Client: My target is an acylphosphatase from Planctomycetia: MIRRDVIYRGRVQGVGFRWTTNHIAKNFDVNGTVENRTDGTVYLVVEGQLEEVDAFMLAIKGRMKNNIKDVSVTDSTSSGNFGDFRVNY

My starting binder is this nanobody: EVQLVESGGGLVQPGGSLRLSCAASGYTSSISAMGWYRQAPGKGREFVAAISWRGNTDYADSVKGRFTISRDNSKNTVYLQMNSLRAEDTAVYYCAASDKYRPLHEYWGQGTQVTVSS

Backbone model:
Amino acid sequence: MIRRDVIYRGRVQGVGFRWTTNHIAKNFDVNGTVENRTDGTVYLVVEGQLEEVDAFMLAIKGRMKNNIKDVSVTDSTSSGNFGDFRVNY
Amino acid sequence: EVQLVESGGGLVQPGGSLRLSCAASGYTSSISAMGWYRQAPGKGREFVAAISWRGNTDYADSVKGRFTISRDNSKNTVYLQMNSLRAEDTAVYYCAASDKYRPLHEYWGQGTQVTVSS
């Protein structure tokens, strides 16, 4: 089980990014949260088996490619603190 | 290093079907998720479908219900079954695979042409 903290930059707020991410998360075995930050970025925390997290992120990139200008990823060991995937408002 | 080779493209009439294959070779143990993208002339590359190692899938809305992504038992080959093809499905179809050891790194094939035309 891994954890990724992901920061998406670009035209990522106000474009359905969080909704799209949450929608995709229902198709894969992943837990975590997605939220807007005051600096205009979208912050994703995702935990799961590496192969599920990779498929989840491949799909996000695919659906939101025109909105994403930059992505930062921090890998760590899963906290085990998430039981589902949610949007934080 | 990983190489991806797509096959199965061709010319088909509207309403027809095609099955694309993507074979991975090289250091295939680094492959995690796989997917299909497409690029029509004059347009950017568009997401089609993705599949996880466990077989969980996601589809673009434009192909949902018509296309099916799958992997064989070795998981080094991914397929795209395309049914009810339309003129707007005309594109070069690319296979993509994620690297499990390098986040956000992907391998890409050279593509296979699909043309839907009467």
């Amino acid at each position: 089980m891994i954890r990724r903290d992901v920061i998406y930059r670009g035209r990522v707020q106000g474009v359905g990014f969080r909704w799209t991410t949450n929608h995709i998360a229902k198709n894969f075995d992943v837990n975590g949260t997605v939220e807007n930050r005051t600096d205009g970025t979208v912050y994703l925390v995702v935990e799961g088996q590496l192969e599920e997290v990779d498929a989840f992120m491949l799909a996000i990139k695919g659906r939101m490619k025109n909105n994403i200008k930059d992505v930062s990823v921090t890998d760590s060991t899963s906290s085990g603190n998430f039981g589902d995937f949610r949007v934080n408002y | 290093e990983v190489q991806l080779v797509e096959s199965g493209g061709g010319l088909v009439q509207p309403g027809g079907s095609l099955r694309l294959s993507c074979a991975a070779s090289g250091y295939t143990s680094s492959i995690s998720a796989m997917g299909w993208y497409r690029q029509a002339p004059g347009k950017g590359r568009e997401f089609v479908a993705a599949i996880s190692w466990r077989g969980n899938t996601d589809y673009a809305d434009s192909v949902k219900g018509r296309f099916t992504i799958s992997r064989d038992n070795s998981k080094n080959t991914v397929y795209l079954q395309m049914n009810s093809l339309r003129a707007e499905d005309t594109a070069v179809y690319y296979c993509a695979a994620s690297d499990k050891y390098r986040p956000l790194h992907e391998y890409w094939g050279q593509g296979t042409q699909v043309t839907v035309s009467s």

Where does it sit?

Consultant: On a mostly helical surface. The target offers acidic Asp29, Glu51, Glu52 and Asp54, hydrophobic Phe28, Leu58, Val71 and Val73, and basic Lys61 and Arg63. Numbering runs sequentially along each chain, without an antibody scheme. All structures and binding outcomes here are computed predictions, not measurements.

Client: Take the best design so far as the baseline. Are S52N and Y59M together likely to harm binding?

Consultant: Yes, they are predicted to be very harmful. In CDR2, binder Ser52 rests against target Phe28 and hydrogen-bonds to Glu52, while the backbone of binder Tyr59 bonds to target Arg63. The variant cannot be placed reliably. Methionine could keep a backbone bond, so I suspect S52N more.

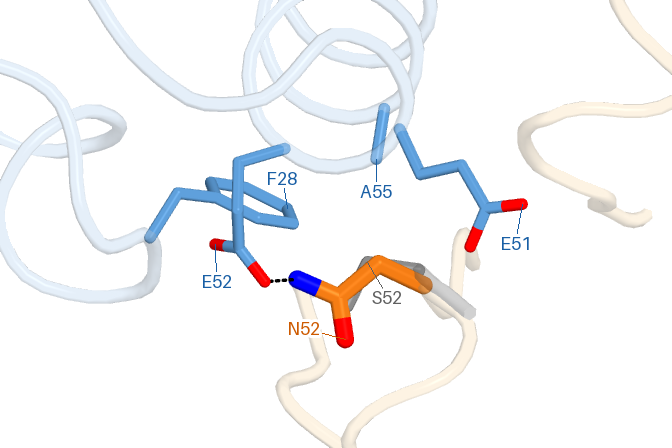
S52N beside target Phe28, Glu51 and Glu52, with the old side chain gray, the new one orange and target residues blue. Dashes in these pictures mark polar contacts in a single prediction; the text follows the consensus of the predictions, so the two can differ.

Client: Is the binder worse than the baseline after S32A and S98D?

Consultant: Yes, it is predicted to bind far worse. Both serines touch target Asp54, with Ser32 supplying a hydrogen bond, and the variant has no convincing pose. Removing that hydroxyl and putting an acid beside an acid could both contribute.

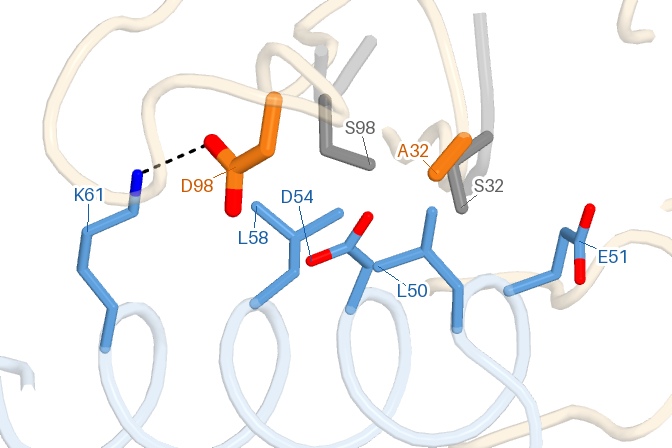
S32A and S98D near target Glu51, Asp54 and Leu58.

Client: Would a design with D58G and L104V lose its grip?

Consultant: Yes, its modelled grip loosens greatly. Binder Asp58 lies against target Ile24, Phe28 and Ala59, hydrogen-bonds to Asn27 and forms a salt bridge with Arg63. Glycine gives up nearly all of that, making it the likelier cause, since binder Val104 still reaches target Val71 and Val73.

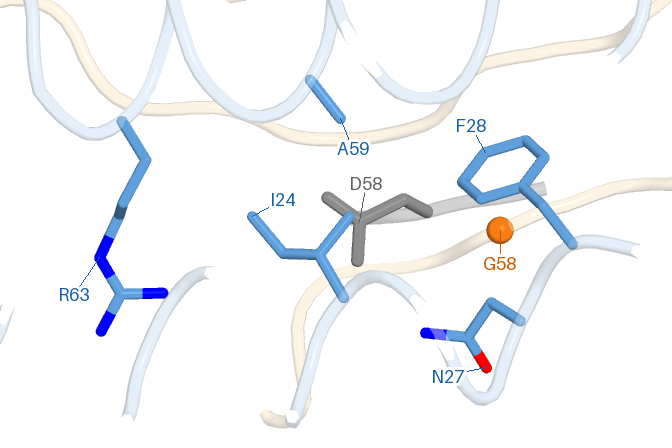
D58G amid target Ile24, Asn27, Phe28 and Arg63.

Client: Do R54N and S98G make the association less stable?

Consultant: Yes, predicted stability falls sharply. Binder Asn54 still touches target Glu52 but lacks arginine's salt bridge to Asp29, and binder Gly98 loses contact with target Asp54. Either loss could matter.

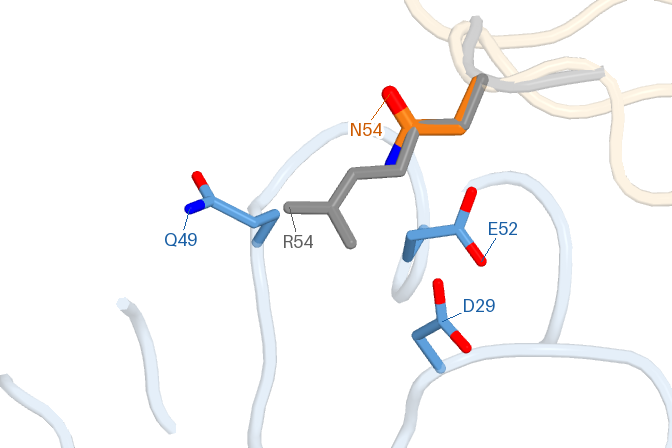
R54N near target Asp29 and Glu52.

Client: Is the design with S52A and E106D a stronger binder than the baseline?

Consultant: No, it is predicted to be much weaker. Binder Asp106 keeps the salt bridge to target Lys61. Binder Ala52 touches target Phe28 and Glu52 but cannot make serine's hydrogen bond, suggesting that the hydroxyl matters.

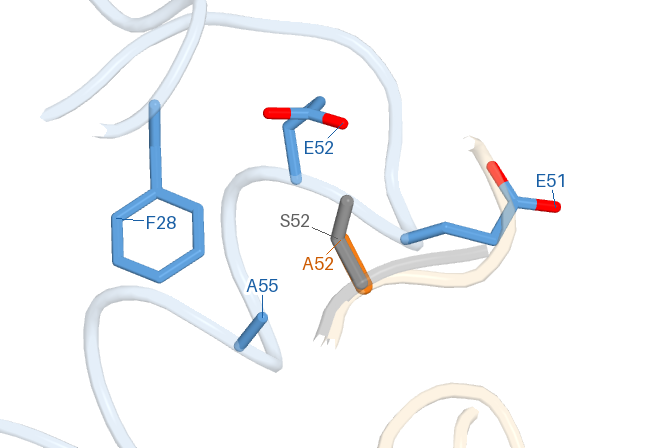
S52A beside target Phe28 and Glu52.

Client: Rate A33R with L104T as positive, negative or null for affinity.

Consultant: Strongly negative in the prediction, with no dependable pose. Binder Ala33 sits against target Asp54 and Ala55, where arginine may not fit. Replacing binder Leu104 with threonine also offers the target's two valines a shorter, more polar partner.

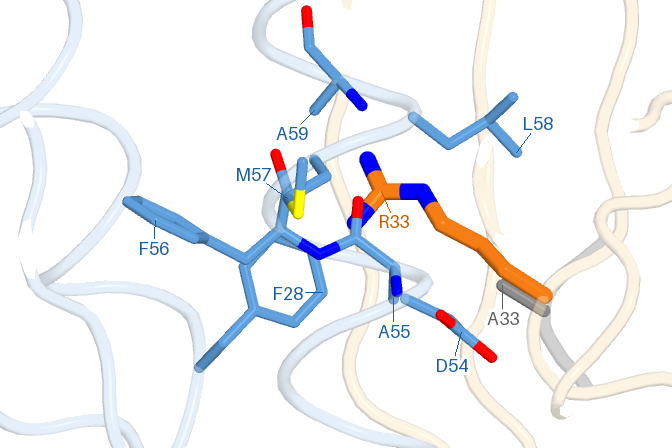
A33R overlaid on the baseline pose, near target Asp54, Ala55 and Leu58.

Client: Are W53R and S98L likely to be harmful?

Consultant: No, they are predicted to help, and this design becomes the baseline. Binder Arg53 touches target Glu51 as tryptophan does, now with a complementary charge. Binder Leu98 keeps contact with target Asp54 and also reaches Leu58, plausibly burying more hydrophobic surface. Elsewhere, binder Asp61 gains a salt bridge to target Arg63, while binder Tyr37 loses a hydrogen bond. I cannot divide the credit between the substitutions.

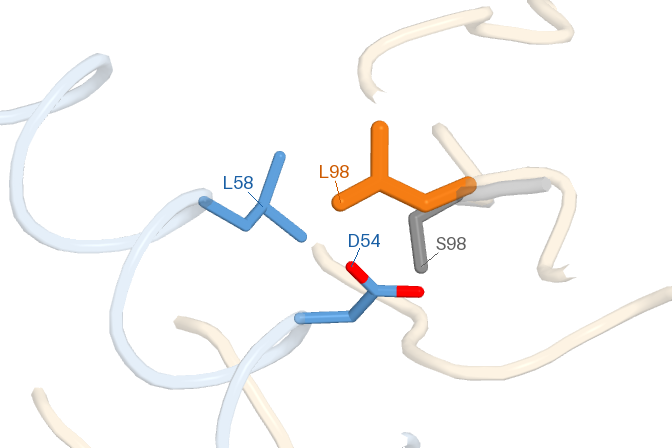
S98L beside target Asp54 and Leu58.

Client: Does it bind worse after T57I and E106G?

Consultant: Yes, computed binding is worse. Binder residue 57 only grazes target Asn27 and Phe28 either way. Binder Gly106 loses both packing and the salt bridge with target Lys61, the more visible explanation, though isoleucine may contribute.

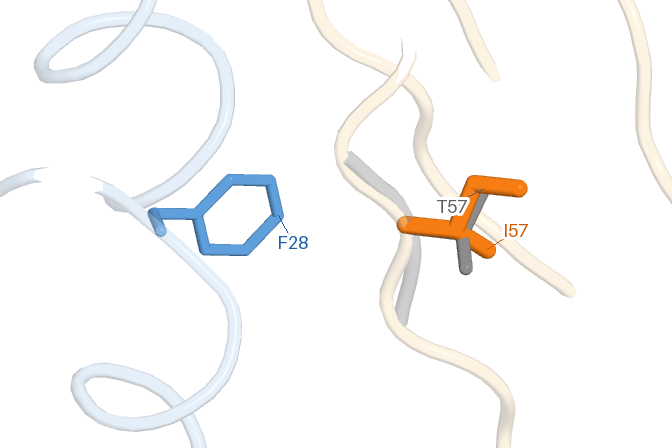
T57I near target Phe28.

Client: With S32Y and R53S, would it lose grip?

Consultant: Yes, its grip is expected to loosen considerably. Binder Tyr32 lies against target Leu50 and Glu51 but forfeits serine's hydrogen bond to Asp54. Binder Ser53 scarcely reaches target Glu51 and has no positive charge. Both seem poorer matches for this acidic patch.

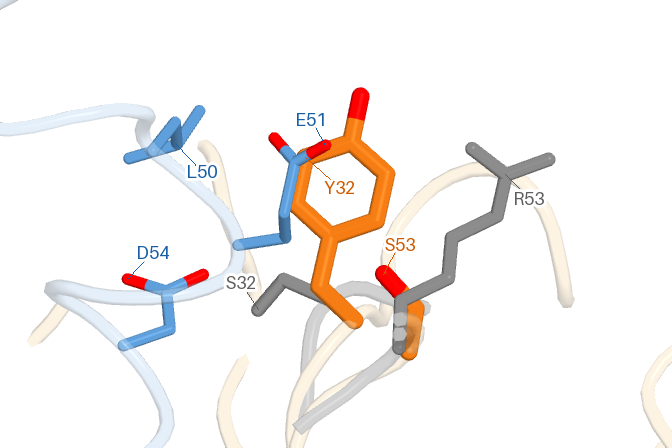
S32Y and R53S beside target Leu50, Glu51 and Asp54.

Client: Do I51L and S52T destabilize the association?

Consultant: Yes, it is predicted to be far less stable, with no clear placement. Binder Ile51 only brushes target Ala55, though changing it could reshape the loop. Threonine keeps the hydroxyl of binder Ser52, but its extra methyl may crowd the space by target Phe28 and Glu52.

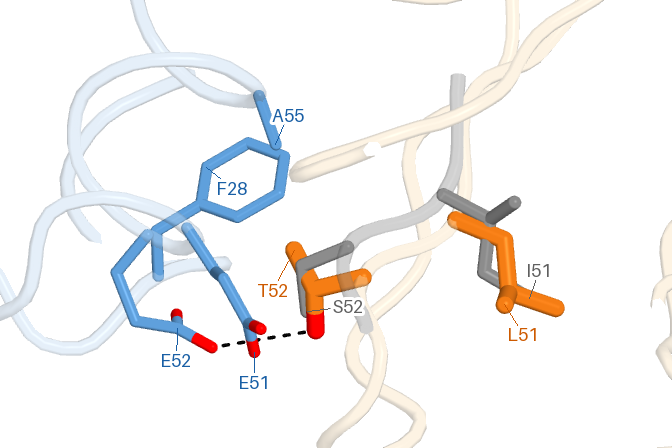
I51L and S52T near target Phe28, Glu52 and Ala55.

Client: Do N56K and L104E give a stronger binder?

Consultant: No, a far weaker one is predicted, and its pose is uncertain. Binder Asn56 rests on target Phe28 and hydrogen-bonds to Asp29 and Glu52, a geometry lysine may not reproduce despite its favorable charge. L104E puts an acid where leucine meets target Met57, Val71 and Val73, probably a costly place for one.

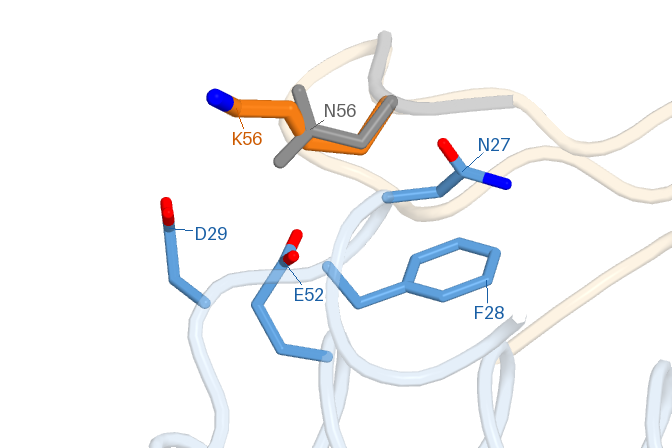
N56K beside target Phe28, Asp29 and Glu52.

Client: How do you rate S52I with T57S for affinity?

Consultant: Very negative, by prediction, and the binder finds no settled position. Binder Thr57 has little contact to lose, so suspicion falls on binder Ile52, which adds bulk and cannot offer serine's hydrogen bond to target Glu52.

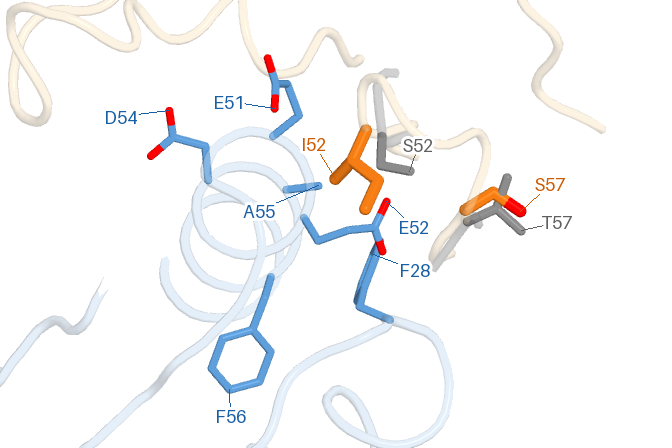
S52I and T57S overlaid on the baseline pose, near target Phe28 and Glu52.

Client: Are A33K and S52V likely to hurt binding?

Consultant: Yes, severe harm is predicted, without a trustworthy pose. Lysine may be too long for the space by target Asp54 and Ala55, while valine is branched and has no hydroxyl for target Glu52. Either could be responsible.

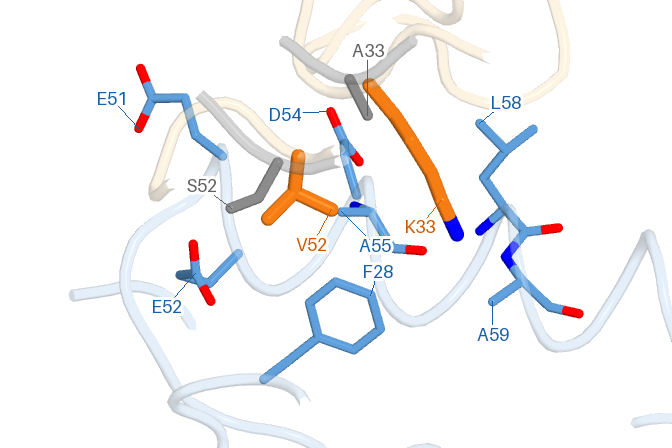
A33K and S52V overlaid on the baseline pose, near target Phe28, Glu52, Asp54 and Ala55.

Client: Is the binder worse after M34S and T57A?

Consultant: No, it is predicted to bind better, so both join the baseline. Before and after, binder residue 34 hardly meets target Leu58, and binder residue 57 only skims target Asn27 and Phe28. Binder Ala50 picks up target Ala59, while binder Tyr37 leaves target Leu58. These contacts do not explain the gain.

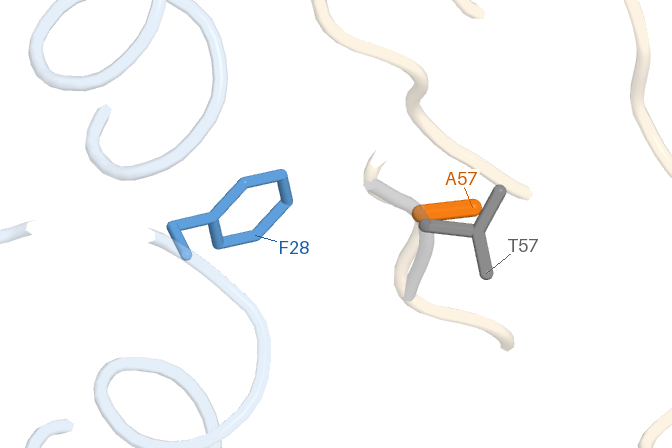
T57A near target Phe28.

Client: Would Y101G and E106I loosen its grip?

Consultant: No, the modelled grip stays about the same, and neither is kept. Binder residue 101 makes no lasting contact in either form. Binder Ile106 loses the salt bridge but still leans on target Lys61, so packing may be enough there, although new framework contacts with target Leu58 and Lys65 could be compensating.

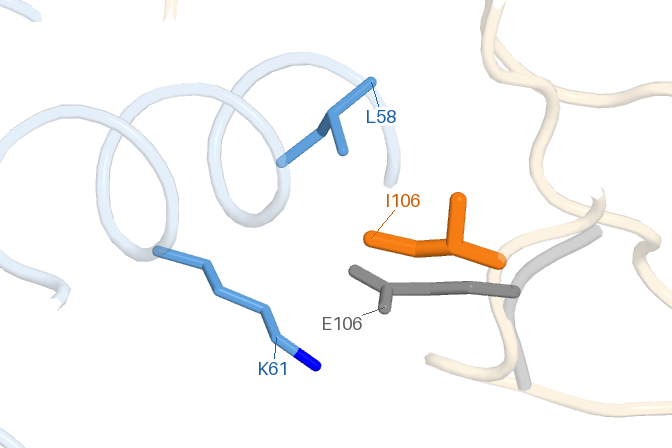
E106I beside target Leu58 and Lys61.

Client: Do Y59Q and L98I make the association less stable?

Consultant: No, computed stability is about equal, and the baseline stands. Binder Gln59 retains the backbone hydrogen bond to target Arg63, which needs no particular side chain. Binder Ile98 covers target Asp54 and Leu58 much as leucine does.

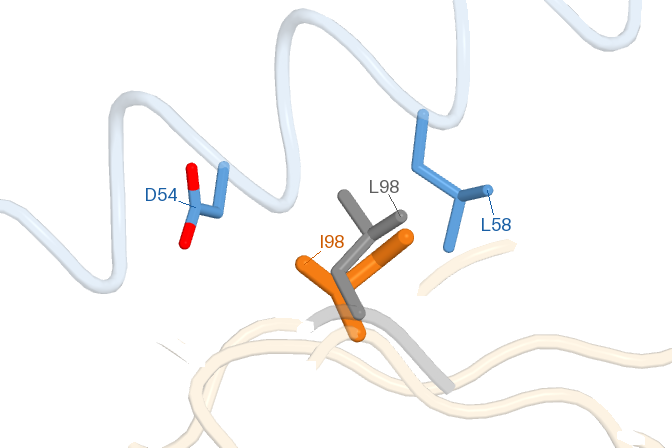
L98I beside target Asp54 and Leu58.

Client: Is the design with G35A and Y101G stronger than the baseline?

Consultant: Yes, it is predicted to be stronger and becomes the baseline. Binder Ala35 sets a methyl against target Leu58, which glycine hardly reaches. Binder Gly101 makes a backbone hydrogen bond to target Asp54, where tyrosine has no steady contact, and binder Pro103 gains target Arg4 and Met57. Glycine may let CDR3 settle closer, but that bond is absent when Y101G accompanies E106I, so context seems to matter.

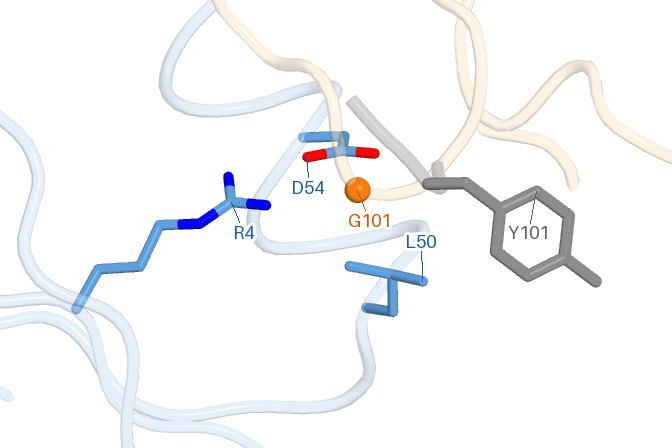
Y101G near target Arg4, Leu50 and Asp54.

Client: Is A33T with Y59M positive, negative or null?

Consultant: Null for predicted affinity, so neither is carried forward. Binder Thr33 keeps alanine's contacts with target Asp54 and Ala55 and adds Leu58, without evident benefit. Binder Met59 preserves the backbone bond to target Arg63.

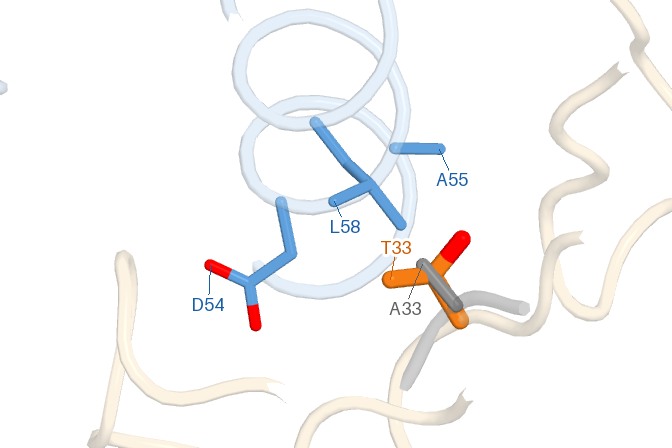
A33T beside target Asp54, Ala55 and Leu58.

Client: Are S52R and D58N likely to be harmful?

Consultant: Yes, the expected loss is large, and no reliable pose emerges. Arginine is probably too big to replace binder Ser52, even beside the target's acidic Glu52. Asparagine resembles binder Asp58 in shape but lacks the charge that pairs with target Arg63.

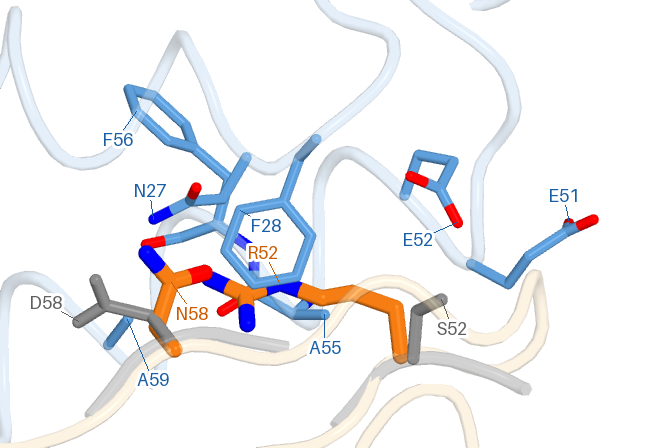
S52R and D58N overlaid on the baseline pose, near target Asn27, Phe28 and Glu52.

Client: Which design is best overall?

Consultant: The one carrying M34S, G35A, W53R, T57A, S98L and Y101G. It is predicted to bind far better than the start, with a confidently modelled interface. Its sequence is: EVQLVESGGGLVQPGGSLRLSCAASGYTSSISASAWYRQAPGKGREFVAAISRRGNADYADSVKGRFTISRDNSKNTVYLQMNSLRAEDTAVYYCAALDKGRPLHEYWGQGTQVTVSS

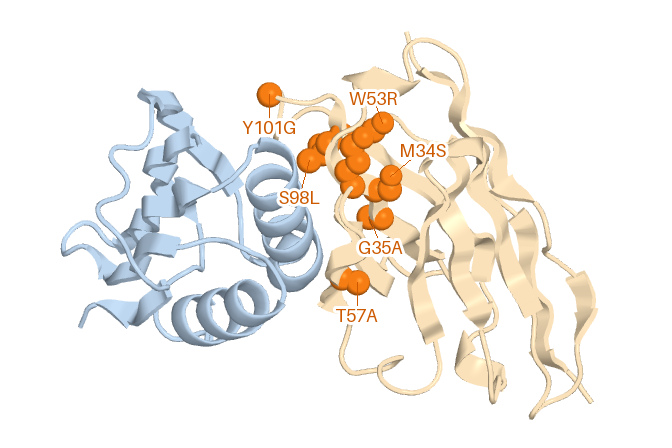
The final complex, with the target pale blue, the binder pale orange and side chains that differ from the start as orange spheres.

Client: So what does this target want from a binder?

Consultant: Because the substitutions come in pairs, preferences at single positions are inferences. The predictions favor a precise polar CDR2 around target Phe28. Binder Ser52 and Asn56 hydrogen-bond to target Glu52, binder Arg54 pairs with target Asp29, and binder Asp58 pairs with target Arg63. Ser52 is the clearest case, since every design replacing it fares far worse, suggesting a need for both small size and a hydroxyl. Nearby, binder Ser32 and Arg53 suit target Asp54 and Glu51, respectively.

They also favor hydrophobic cover, with binder Ala35 and leucine or isoleucine at 98 over target Leu58, and binder Leu104 on target Val71 and Val73. On the binder, position 33 accepts alanine or threonine, glycine suits 101 alongside Ala35, and 106 appears to need a side chain that reaches target Lys61. Binder position 59 bonds through its backbone and tolerates change. Framework Tyr37 and Phe47 also sit in the interface, but no design varies them.

The predictions argue against long side chains at binder positions 33 and 52, acids at 98 or 104, and giving up the hydrogen bonds and salt bridges at 32, 52, 54, 56 and 58.